Editing a minibinder against the fimbrial chaperone EcpB

The binder covers a strand of EcpB, a probable fimbrial chaperone from Burkholderia, along with neighbouring loops and a segment near the N-terminus. The first strand of this 70-residue minibinder pairs with the target strand through backbone hydrogen bonds, while its first helix and the following loop rest on the surrounding surface. All structures and binding effects here are computational predictions, not experimental measurements.

Target sequence: MKPLKLLALAAALMGAQHASAIGIGSLTTEMQENEFYVVKQIKNDDSIAKFVSTEVQEITNPRQLNVLHEQKKDVLISPATVFLPPHRTADVKIYYQGKRDDKERYYQLSFIEQAVSSQSNISDGVSLSAKQRIRLSSILVVRPRMIHFKFEHDGNGRVKNIGNTFVHVTATGKCEEKAATEPKACSRSTFLLPGESGDMRKEKGLVSLQGIGVWKGSEYQYFPMNAAPSKVVAK

Starting binder: MTKEQRDSLLDLLQKNPADSNGPGYDLVEILIPKADADALVASIKKRFPGKKITVLPADDPDYVNIVFVL

The two are predicted to dock like this:
Amino acid sequence: MKPLKLLALAAALMGAQHASAIGIGSLTTEMQENEFYVVKQIKNDDSIAKFVSTEVQEITNPRQLNVLHEQKKDVLISPATVFLPPHRTADVKIYYQGKRDDKERYYQLSFIEQAVSSQSNISDGVSLSAKQRIRLSSILVVRPRMIHFKFEHDGNGRVKNIGNTFVHVTATGKCEEKAATEPKACSRSTFLLPGESGDMRKEKGLVSLQGIGVWKGSEYQYFPMNAAPSKVVAK
Amino acid sequence: MTKEQRDSLLDLLQKNPADSNGPGYDLVEILIPKADADALVASIKKRFPGKKITVLPADDPDYVNIVFVL
Repeated sequence: MKPLKLLALAAALMGAQHASAIGIGSLTTEMQENEFYVVKQIKNDDSIAKFVSTEVQEITNPRQLNVLHEQKKDVLISPATVFLPPHRTADVKIYYQGKRDDKERYYQLSFIEQAVSSQSNISDGVSLSAKQRIRLSSILVVRPRMIHFKFEHDGNGRVKNIGNTFVHVTATGKCEEKAATEPKACSRSTFLLPGESGDMRKEKGLVSLQGIGVWKGSEYQYFPMNAAPSKVVAK
Repeated sequence: MTKEQRDSLLDLLQKNPADSNGPGYDLVEILIPKADADALVASIKKRFPGKKITVLPADDPDYVNIVFVL
């Protein structure tokens, strides 16, 4: 194989080492109380064009694998299928048209990609990429259409989400560090679904707890250890 | 699936953002011919040590689904 053809093949494989699957951002997608759609950008960093299909299924618990249910019409995808040329991006809009109530809802958002094979040499059935599919799934959280942030803490590291929407909680303190002789300043994050409790003293690697941070949406509040127990309410 | 193709896929999965802004997980499902499955599973175990990898039957009996959470 000539160096130039090997370089082109290596460039395709090198493109594959960066983008054999599309980049979707593996982050949980969150739809805020006042949003009726969100936009997910997908990017083809590969040198090969791809078809990308976007699917959504309802789930009951975002913390575990669930049996996938047939998609309800509460969530719409536009476009559901896109042809994505090499090195291009596309926007996928995800609309919520379900009930406007006080319940938080969870969906599995899936992106299924398949490389577009060349057909110029029809006797050359070489496109194994046409025989495999890669499905990358993440969670879509639709926050309640009527949010009630409500959070309890006991001043001793125990916390409970008594509201109707998830909260982000951080434990600030000191953690084990393998290369260090003494614990190092750190923070640990977790998320509490409605009705969940946690003991922030037990966060992995945490050897002492100095305080708890709570995000209620974009609002942050800090509670040092031994703060008076309280119920924290917003909206 | 060649070794280079496996490595490229796993490199991409490792580069997906791990920073979560909410509750949940990222799920990877790979529909692949049975003949390629053992090698891919071995590569996943090497790149993502400690992950629970499930191999499920596919509708096509010559295929399997490889499933794990990132």

Each design edits the running best, which is initially the starting binder. Residues belong to the binder unless introduced as the target's.

1. L9V + Y25S. In the first helix, L9 rests on target I134, while loop residue Y25 lies against target P62 to L65 and I139 and hydrogen-bonds to the backbone of target Q64. The predicted effect on binding is detrimental, and the starting binder stays. No reliable bound arrangement emerges. Both side chains shrink, so lost packing is plausible, but neither edit can be singled out.

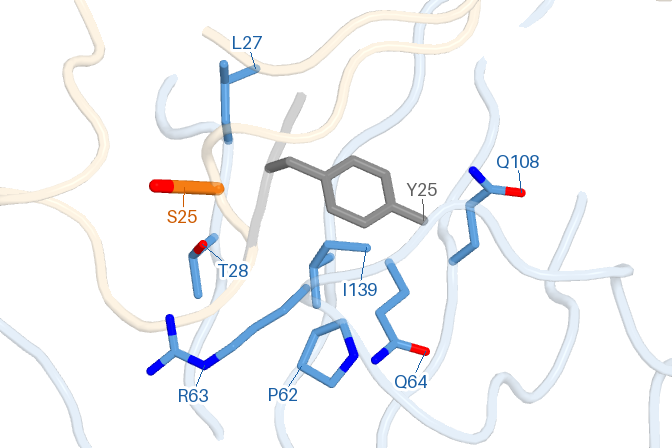
Y25S near target P62, R63, Q64 and I139, with the old side chain gray, the new one orange and target residues blue. Dashes in these pictures mark polar contacts in a single prediction; the description keeps to bonds found in a majority of the models.

2. L27A + I30M. In the pairing strand, L27 contacts target L65 and S137 and shares a backbone hydrogen bond with the latter, while I30 grazes target R133. Once these edits are in the sequence, affinity is expected to be lower, so they are dropped. The binder's placement is uncertain. Alanine may offer too little surface, or methionine may fit poorly.

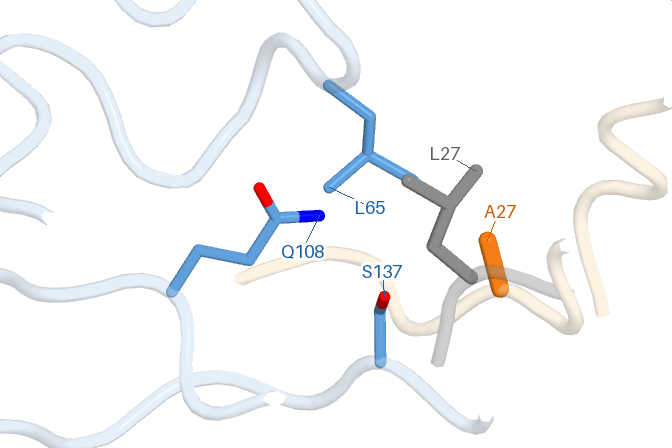
L27A beside target L65, Q108 and S137.

3. M1Y + L9Q + L27H. M1 brushes target Q132, L9 meets target I134, and L27 meets target L65 and S137. Compared with the running best, this combination is predicted to roughly preserve affinity, and it is not adopted. Y1 settles against target Q132, while Q9 and H27 keep their predecessors' contacts. Neither position appears to need leucine specifically.

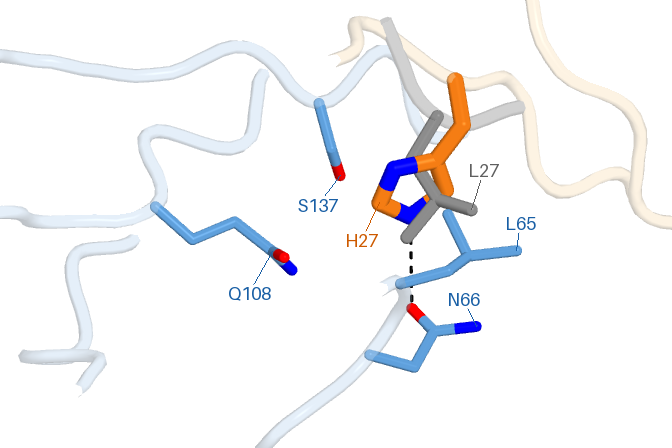
L27H beside target L65, N66, Q108 and S137.

4. L12S + P17A + Y25K. Helix residues L12 and P17 touch target A21 and G25, respectively, and Y25 covers target P62 to L65 and I139. Applied to this binder, the edits yield a far tighter predicted binder, which becomes the running best. S12 nestles against target S20 and A21 and hydrogen-bonds to the latter's backbone. Nearby, S8 and L9 gain hydrogen bonds to target S20 and A19. A17 and K25 make only glancing contact. The helix may sit better with a small polar residue at 12 and without a restrictive proline, although the three edits share the credit.

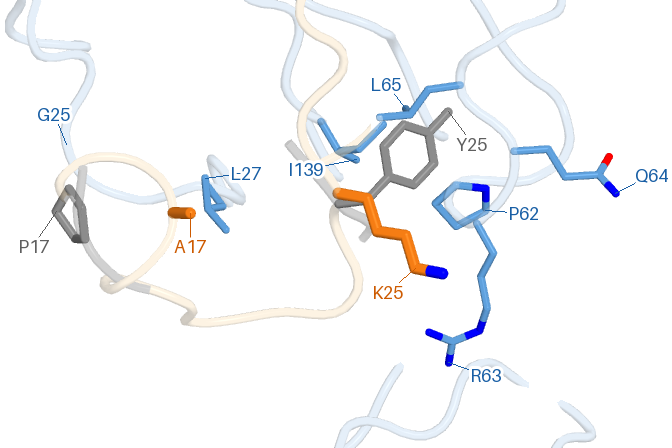
Y25K and P17A with target G25, L27, P62 to L65 and I139.

5. K25N + L31E + D36T. K25 skims target P62, L65 and S137 to I139. L31 lies against target R133 and pairs with its backbone, while D36, in the second helix, has no lasting target contact. This variant is expected to bind more weakly than the running best and is set aside. E31 keeps the backbone bond and forms a salt bridge with target R133, N25 touches lightly, and T36 stays clear. D60 loses its salt bridge to target K131, which may offset the new one, but the contacts leave the cause unclear.

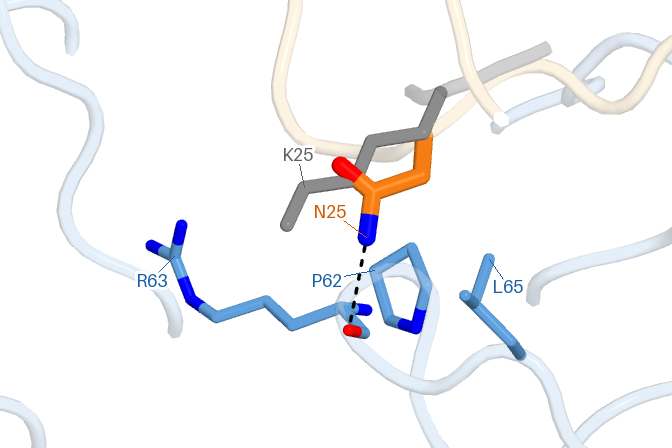
K25N near target P62, R63 and L65.

6. G22L + P23Q + E29Y. In the loop, G22 grazes target T28, F166 and F191, and P23 sits on a hydrophobic patch formed by target V141, F166, F191 and L193. Strand residue E29 holds target R135 through backbone pairing and a salt bridge. Adding these edits is predicted to make binding much weaker, so none is kept. The complex cannot be modelled with confidence. A polar group on the patch, a lost charge pair and the loss of glycine's flexibility could each contribute.

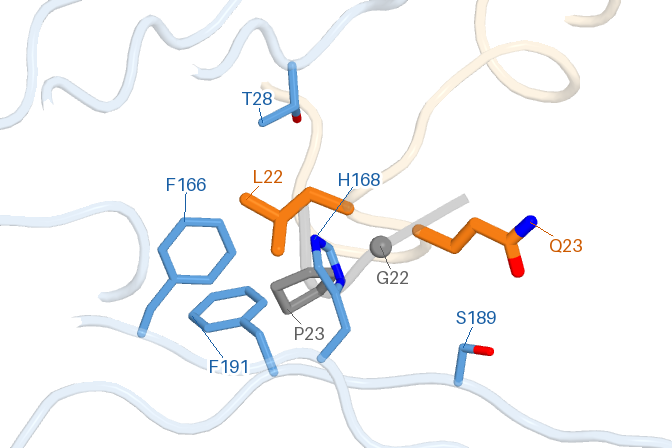
P23Q and G22L near target T28, F166 and F191, with the old binder laid onto the new pose.

7. S12L + P23F. S12 touches target S20 and hydrogen-bonds to target A21, and P23 occupies the hydrophobic patch. The computed effect on binding is favorable, making this the running best. F23 keeps proline's partners, extends to target T28, P62, Y106 and I139, and bonds through its backbone to target R63. N21 and K25 gain hydrogen bonds to target T28 and P62. L12 still touches target A21, but the helix loses hydrogen bonds at positions 8, 9 and 12. Fuller coverage of the patch by the aromatic ring probably outweighs those losses, though neither edit is tested alone.

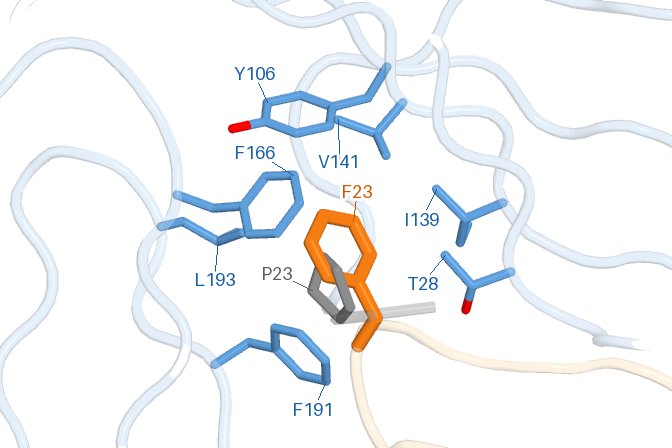
P23F among target Y106, I139, V141, F166, F191 and L193.

8. F23D + V28D. F23 spans the patch, while strand residue V28 lightly touches target R135 and L136. With both aspartates in the sequence, predicted affinity is far lower, and the running best stands. No dependable pose is found. Burying a carboxylate among nonpolar side chains is costly, which makes F23D a natural suspect, but aspartate also suits strands poorly.

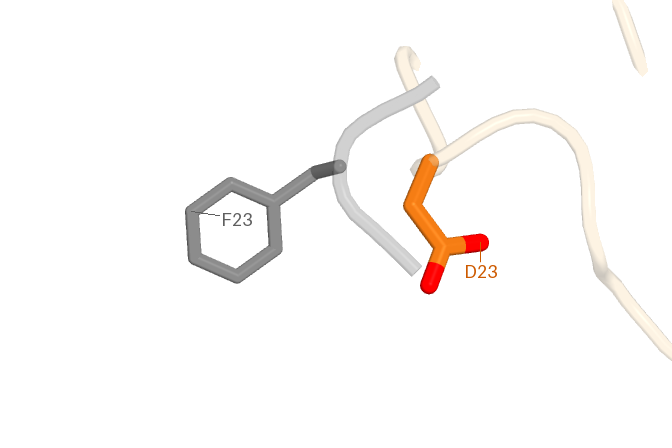
F23D, with the old binder laid onto the new pose and no target residue close enough to draw.

9. N21F + G22Y. N21 hydrogen-bonds to target T28 and leans on target F191, and the backbone of G22 bonds to target R63. Compared with the running best, the pair is predicted to reduce affinity sharply and is discarded. The new contacts are too uncertain to read. Asparagine and glycine readily adopt turn conformations, so two bulky rings may distort the loop that presents F23.

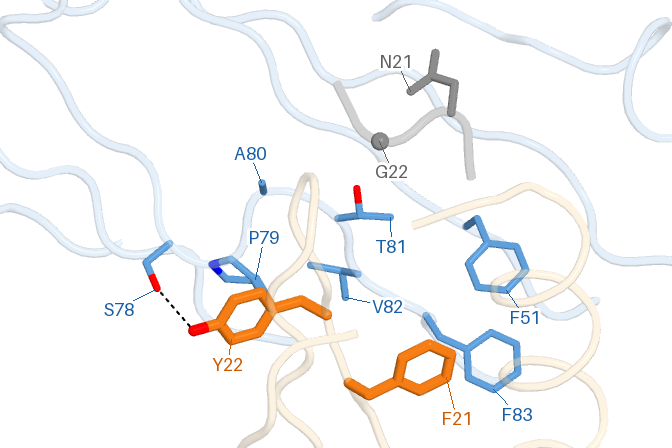
G22Y and N21F near target F51 and S78 to F83, with the old binder laid onto the new pose.

10. E29R + I30V. E29 has its backbone bond and salt bridge to target R135, and I30 brushes target R133 and I134. These edits yield a much looser predicted binder and are not carried forward. There is no trustworthy pose to inspect. I30V is chemically mild, whereas E29R would bring two positive charges together, so repulsion is the likelier, though unproven, explanation.

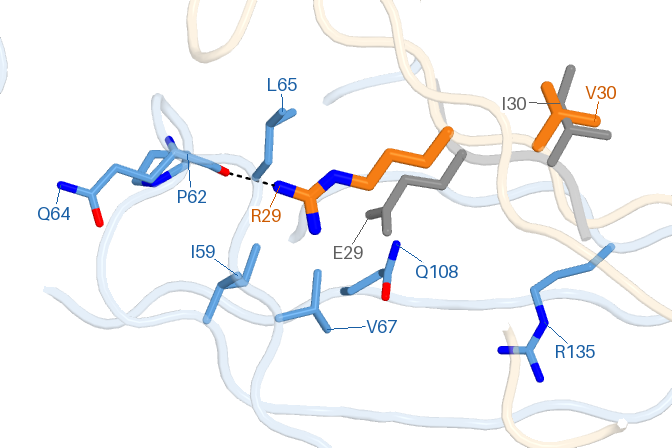
E29R and I30V with target L65, Q108 and R135, the old binder laid onto the new pose.

11. N21S + F23Q. N21 engages target T28 and F191, next to where F23 covers the patch. The variant is expected to show far weaker binding than the running best, which remains in place. Its position on the target is unresolved. As in designs 6 and 8, a polar residue at 23 accompanies a large predicted loss, suggesting a need for nonpolar surface there, although each case includes other edits.

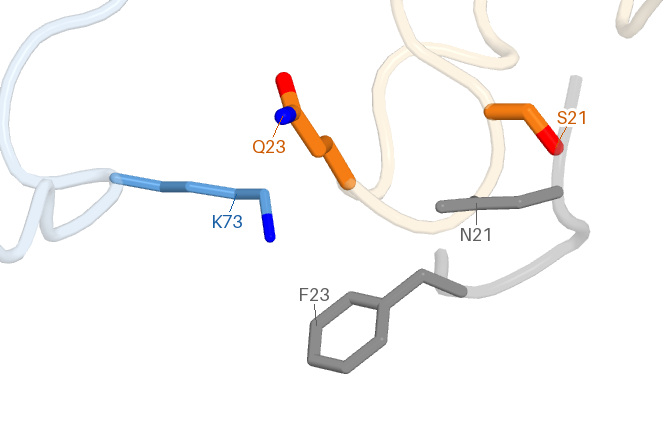
F23Q and N21S with target K73, the old binder laid onto the new pose.

12. L12S + D19Q. L12 rests on target A21, and D19, late in the first helix, has no stable partner on the target. Adding these edits is predicted to make binding tighter, and this becomes the running best. S12 and S8 recover their hydrogen bonds to target A21 and S20. Q19 lies against target G25 and S26 and pairs backbone to backbone with target L27. K15 gains a salt bridge to target D45 and N16 a hydrogen bond to the backbone of target I22, while L9 loosens from target I134. Together the edits seem to fasten the helix along the target's N-terminal segment.

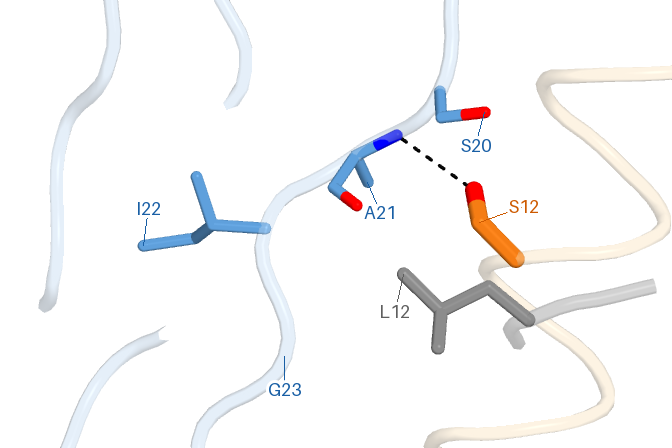
L12S beside target S20, A21, I22 and G23.

13. S12M + A17L + F23G. S12 bonds to target A21, A17 grazes target L27, and F23 fills the patch. The predicted effect is strongly detrimental, so the edits are dropped. M12 reaches target A21 to G23 and D45 but lacks serine's hydrogen bond, and L17 remains peripheral. G23 offers only a backbone bond to target T28, while S8, Q19 and N21 lose hydrogen bonds. Extra packing along the helix apparently cannot make up for these losses and the vacated patch.

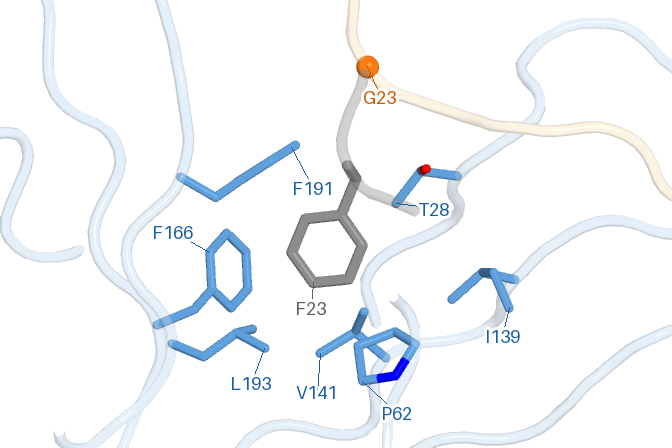
F23G with target T28, I139, V141, F166, F191 and L193.

14. D26L + L31E. Loop residue D26 touches target L27 and S138, and L31 pairs with target R133. Once both edits are in, affinity is expected to be essentially unchanged, and the running best stays. L26 meets target L27 and L136, and E31 again forms a salt bridge with target R133. The backbones of F23 and G24 bond to target T28 in place of N21, and K15 loses its salt bridge. Gains and losses may simply cancel.

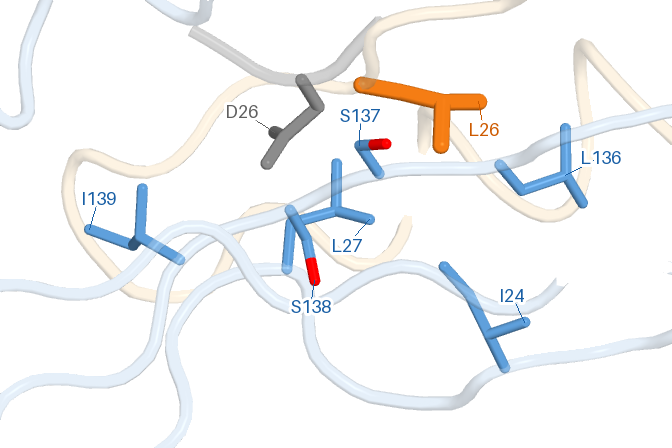
D26L near target L27, L136 and S138.

15. Q5Y + F23Y + L27V. Helix residue Q5 touches target A19, F23 covers the patch, and L27 pairs with the backbone of target S137. Compared with the running best, this set is predicted to reduce affinity greatly and is not kept. Y5 adds contact with target S20, and V27 preserves the backbone bond. Y23, however, no longer packs against target P62, Y106, I139 or L193, and S8, K15 and N16 lose polar contacts. Tyrosine's hydroxyl may keep the ring from seating as phenylalanine does.

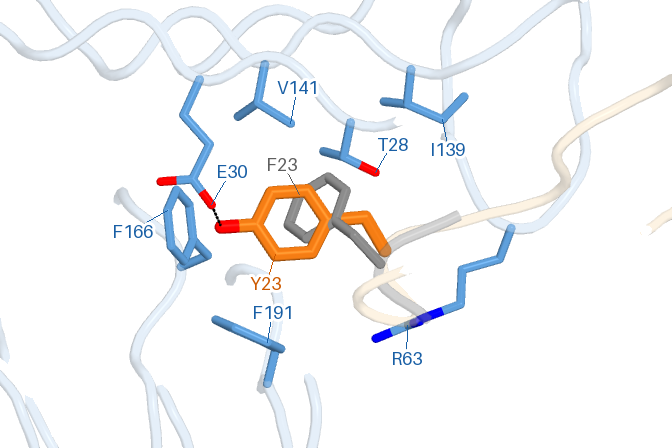
F23Y with target T28, R63, V141, F166 and F191.

16. L9W + I32Y. L9 makes slight contact with target A19 to A21 and I134, as strand residue I32 does with target K131 and Q132. Applied here, the edits yield a binder predicted to be about equivalent to the running best, which is retained. W9 presses against leucine's former neighbours and gains a backbone bond to target A19, while Y32 rests on target Q132. S8, S12 and K15 each lose a contact, so the larger rings seem to trade one interaction for another.

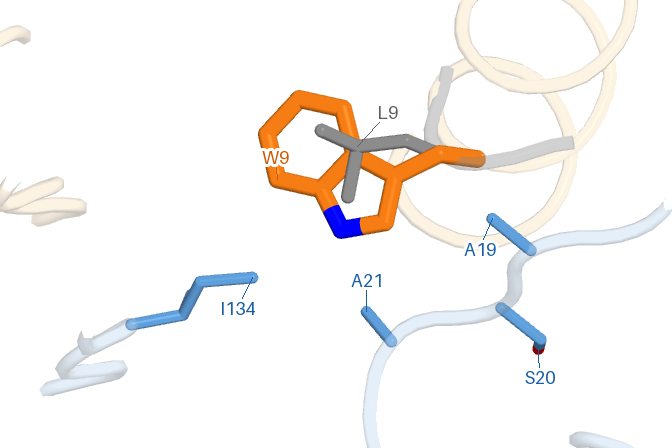
L9W beside target A19, S20, A21 and I134.

17. K25N + L27V + I32V. K25 bonds to the backbone of target P62 and touches target R63 and L65. L27 pairs with target S137, and I32 skims target K131 and Q132. The variant is expected to bind on par with the running best and does not replace it. N25 keeps lysine's contacts and adds a hydrogen bond to the backbone of target R63, V27 stays paired, and V32 meets target Q132. Retained backbone bonds may explain the tolerance, which also makes L27V a less likely cause of the loss in design 15.

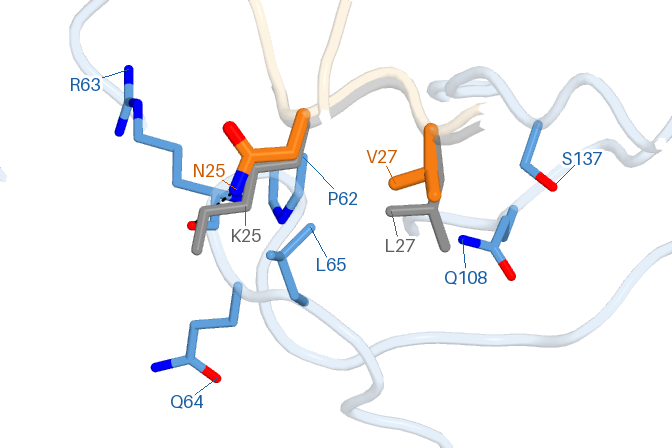
K25N and L27V with target P62, R63, L65 and S137.

The overall best is design 12. It carries L12S + P17A + D19Q + P23F + Y25K and is predicted to bind far more tightly than the starting binder.

Final sequence: MTKEQRDSLLDSLQKNAAQSNGFGKDLVEILIPKADADALVASIKKRFPGKKITVLPADDPDYVNIVFVL

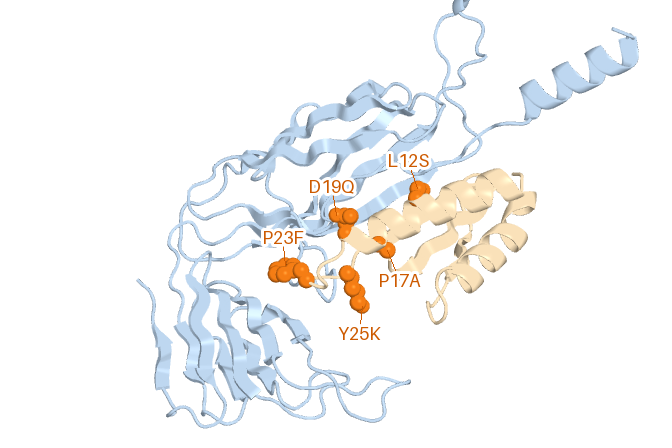
The final complex, with the target pale blue, the binder pale orange and side chains that differ from the start as orange spheres.

The predictions favor a binder that holds EcpB in three places. In the loop, they favor phenylalanine at 23, spread across the hydrophobic patch around target V141, F166, F191 and L193, with N21 and G22 preserved beside it. Along the helix, they favor polar residues that follow the target's N-terminal segment: small serines at 8 and 12, amides at 16 and 19, and K15 opposite target D45. In the strand, they favor backbone pairing of positions 27, 29 and 31 with target S137, R135 and R133, with an acidic side chain at 29.

Positions 9, 25, 26, 27, 31 and 32 accept some substitutions, but an added contact there does not necessarily raise predicted affinity. Because edits always come in groups, the cautions are inferences. The predictions argue against glycine, polar or charged residues and even tyrosine at 23, bulky residues at 21 and 22, aspartate at 28, and removing or reversing the negative charge that faces target R135.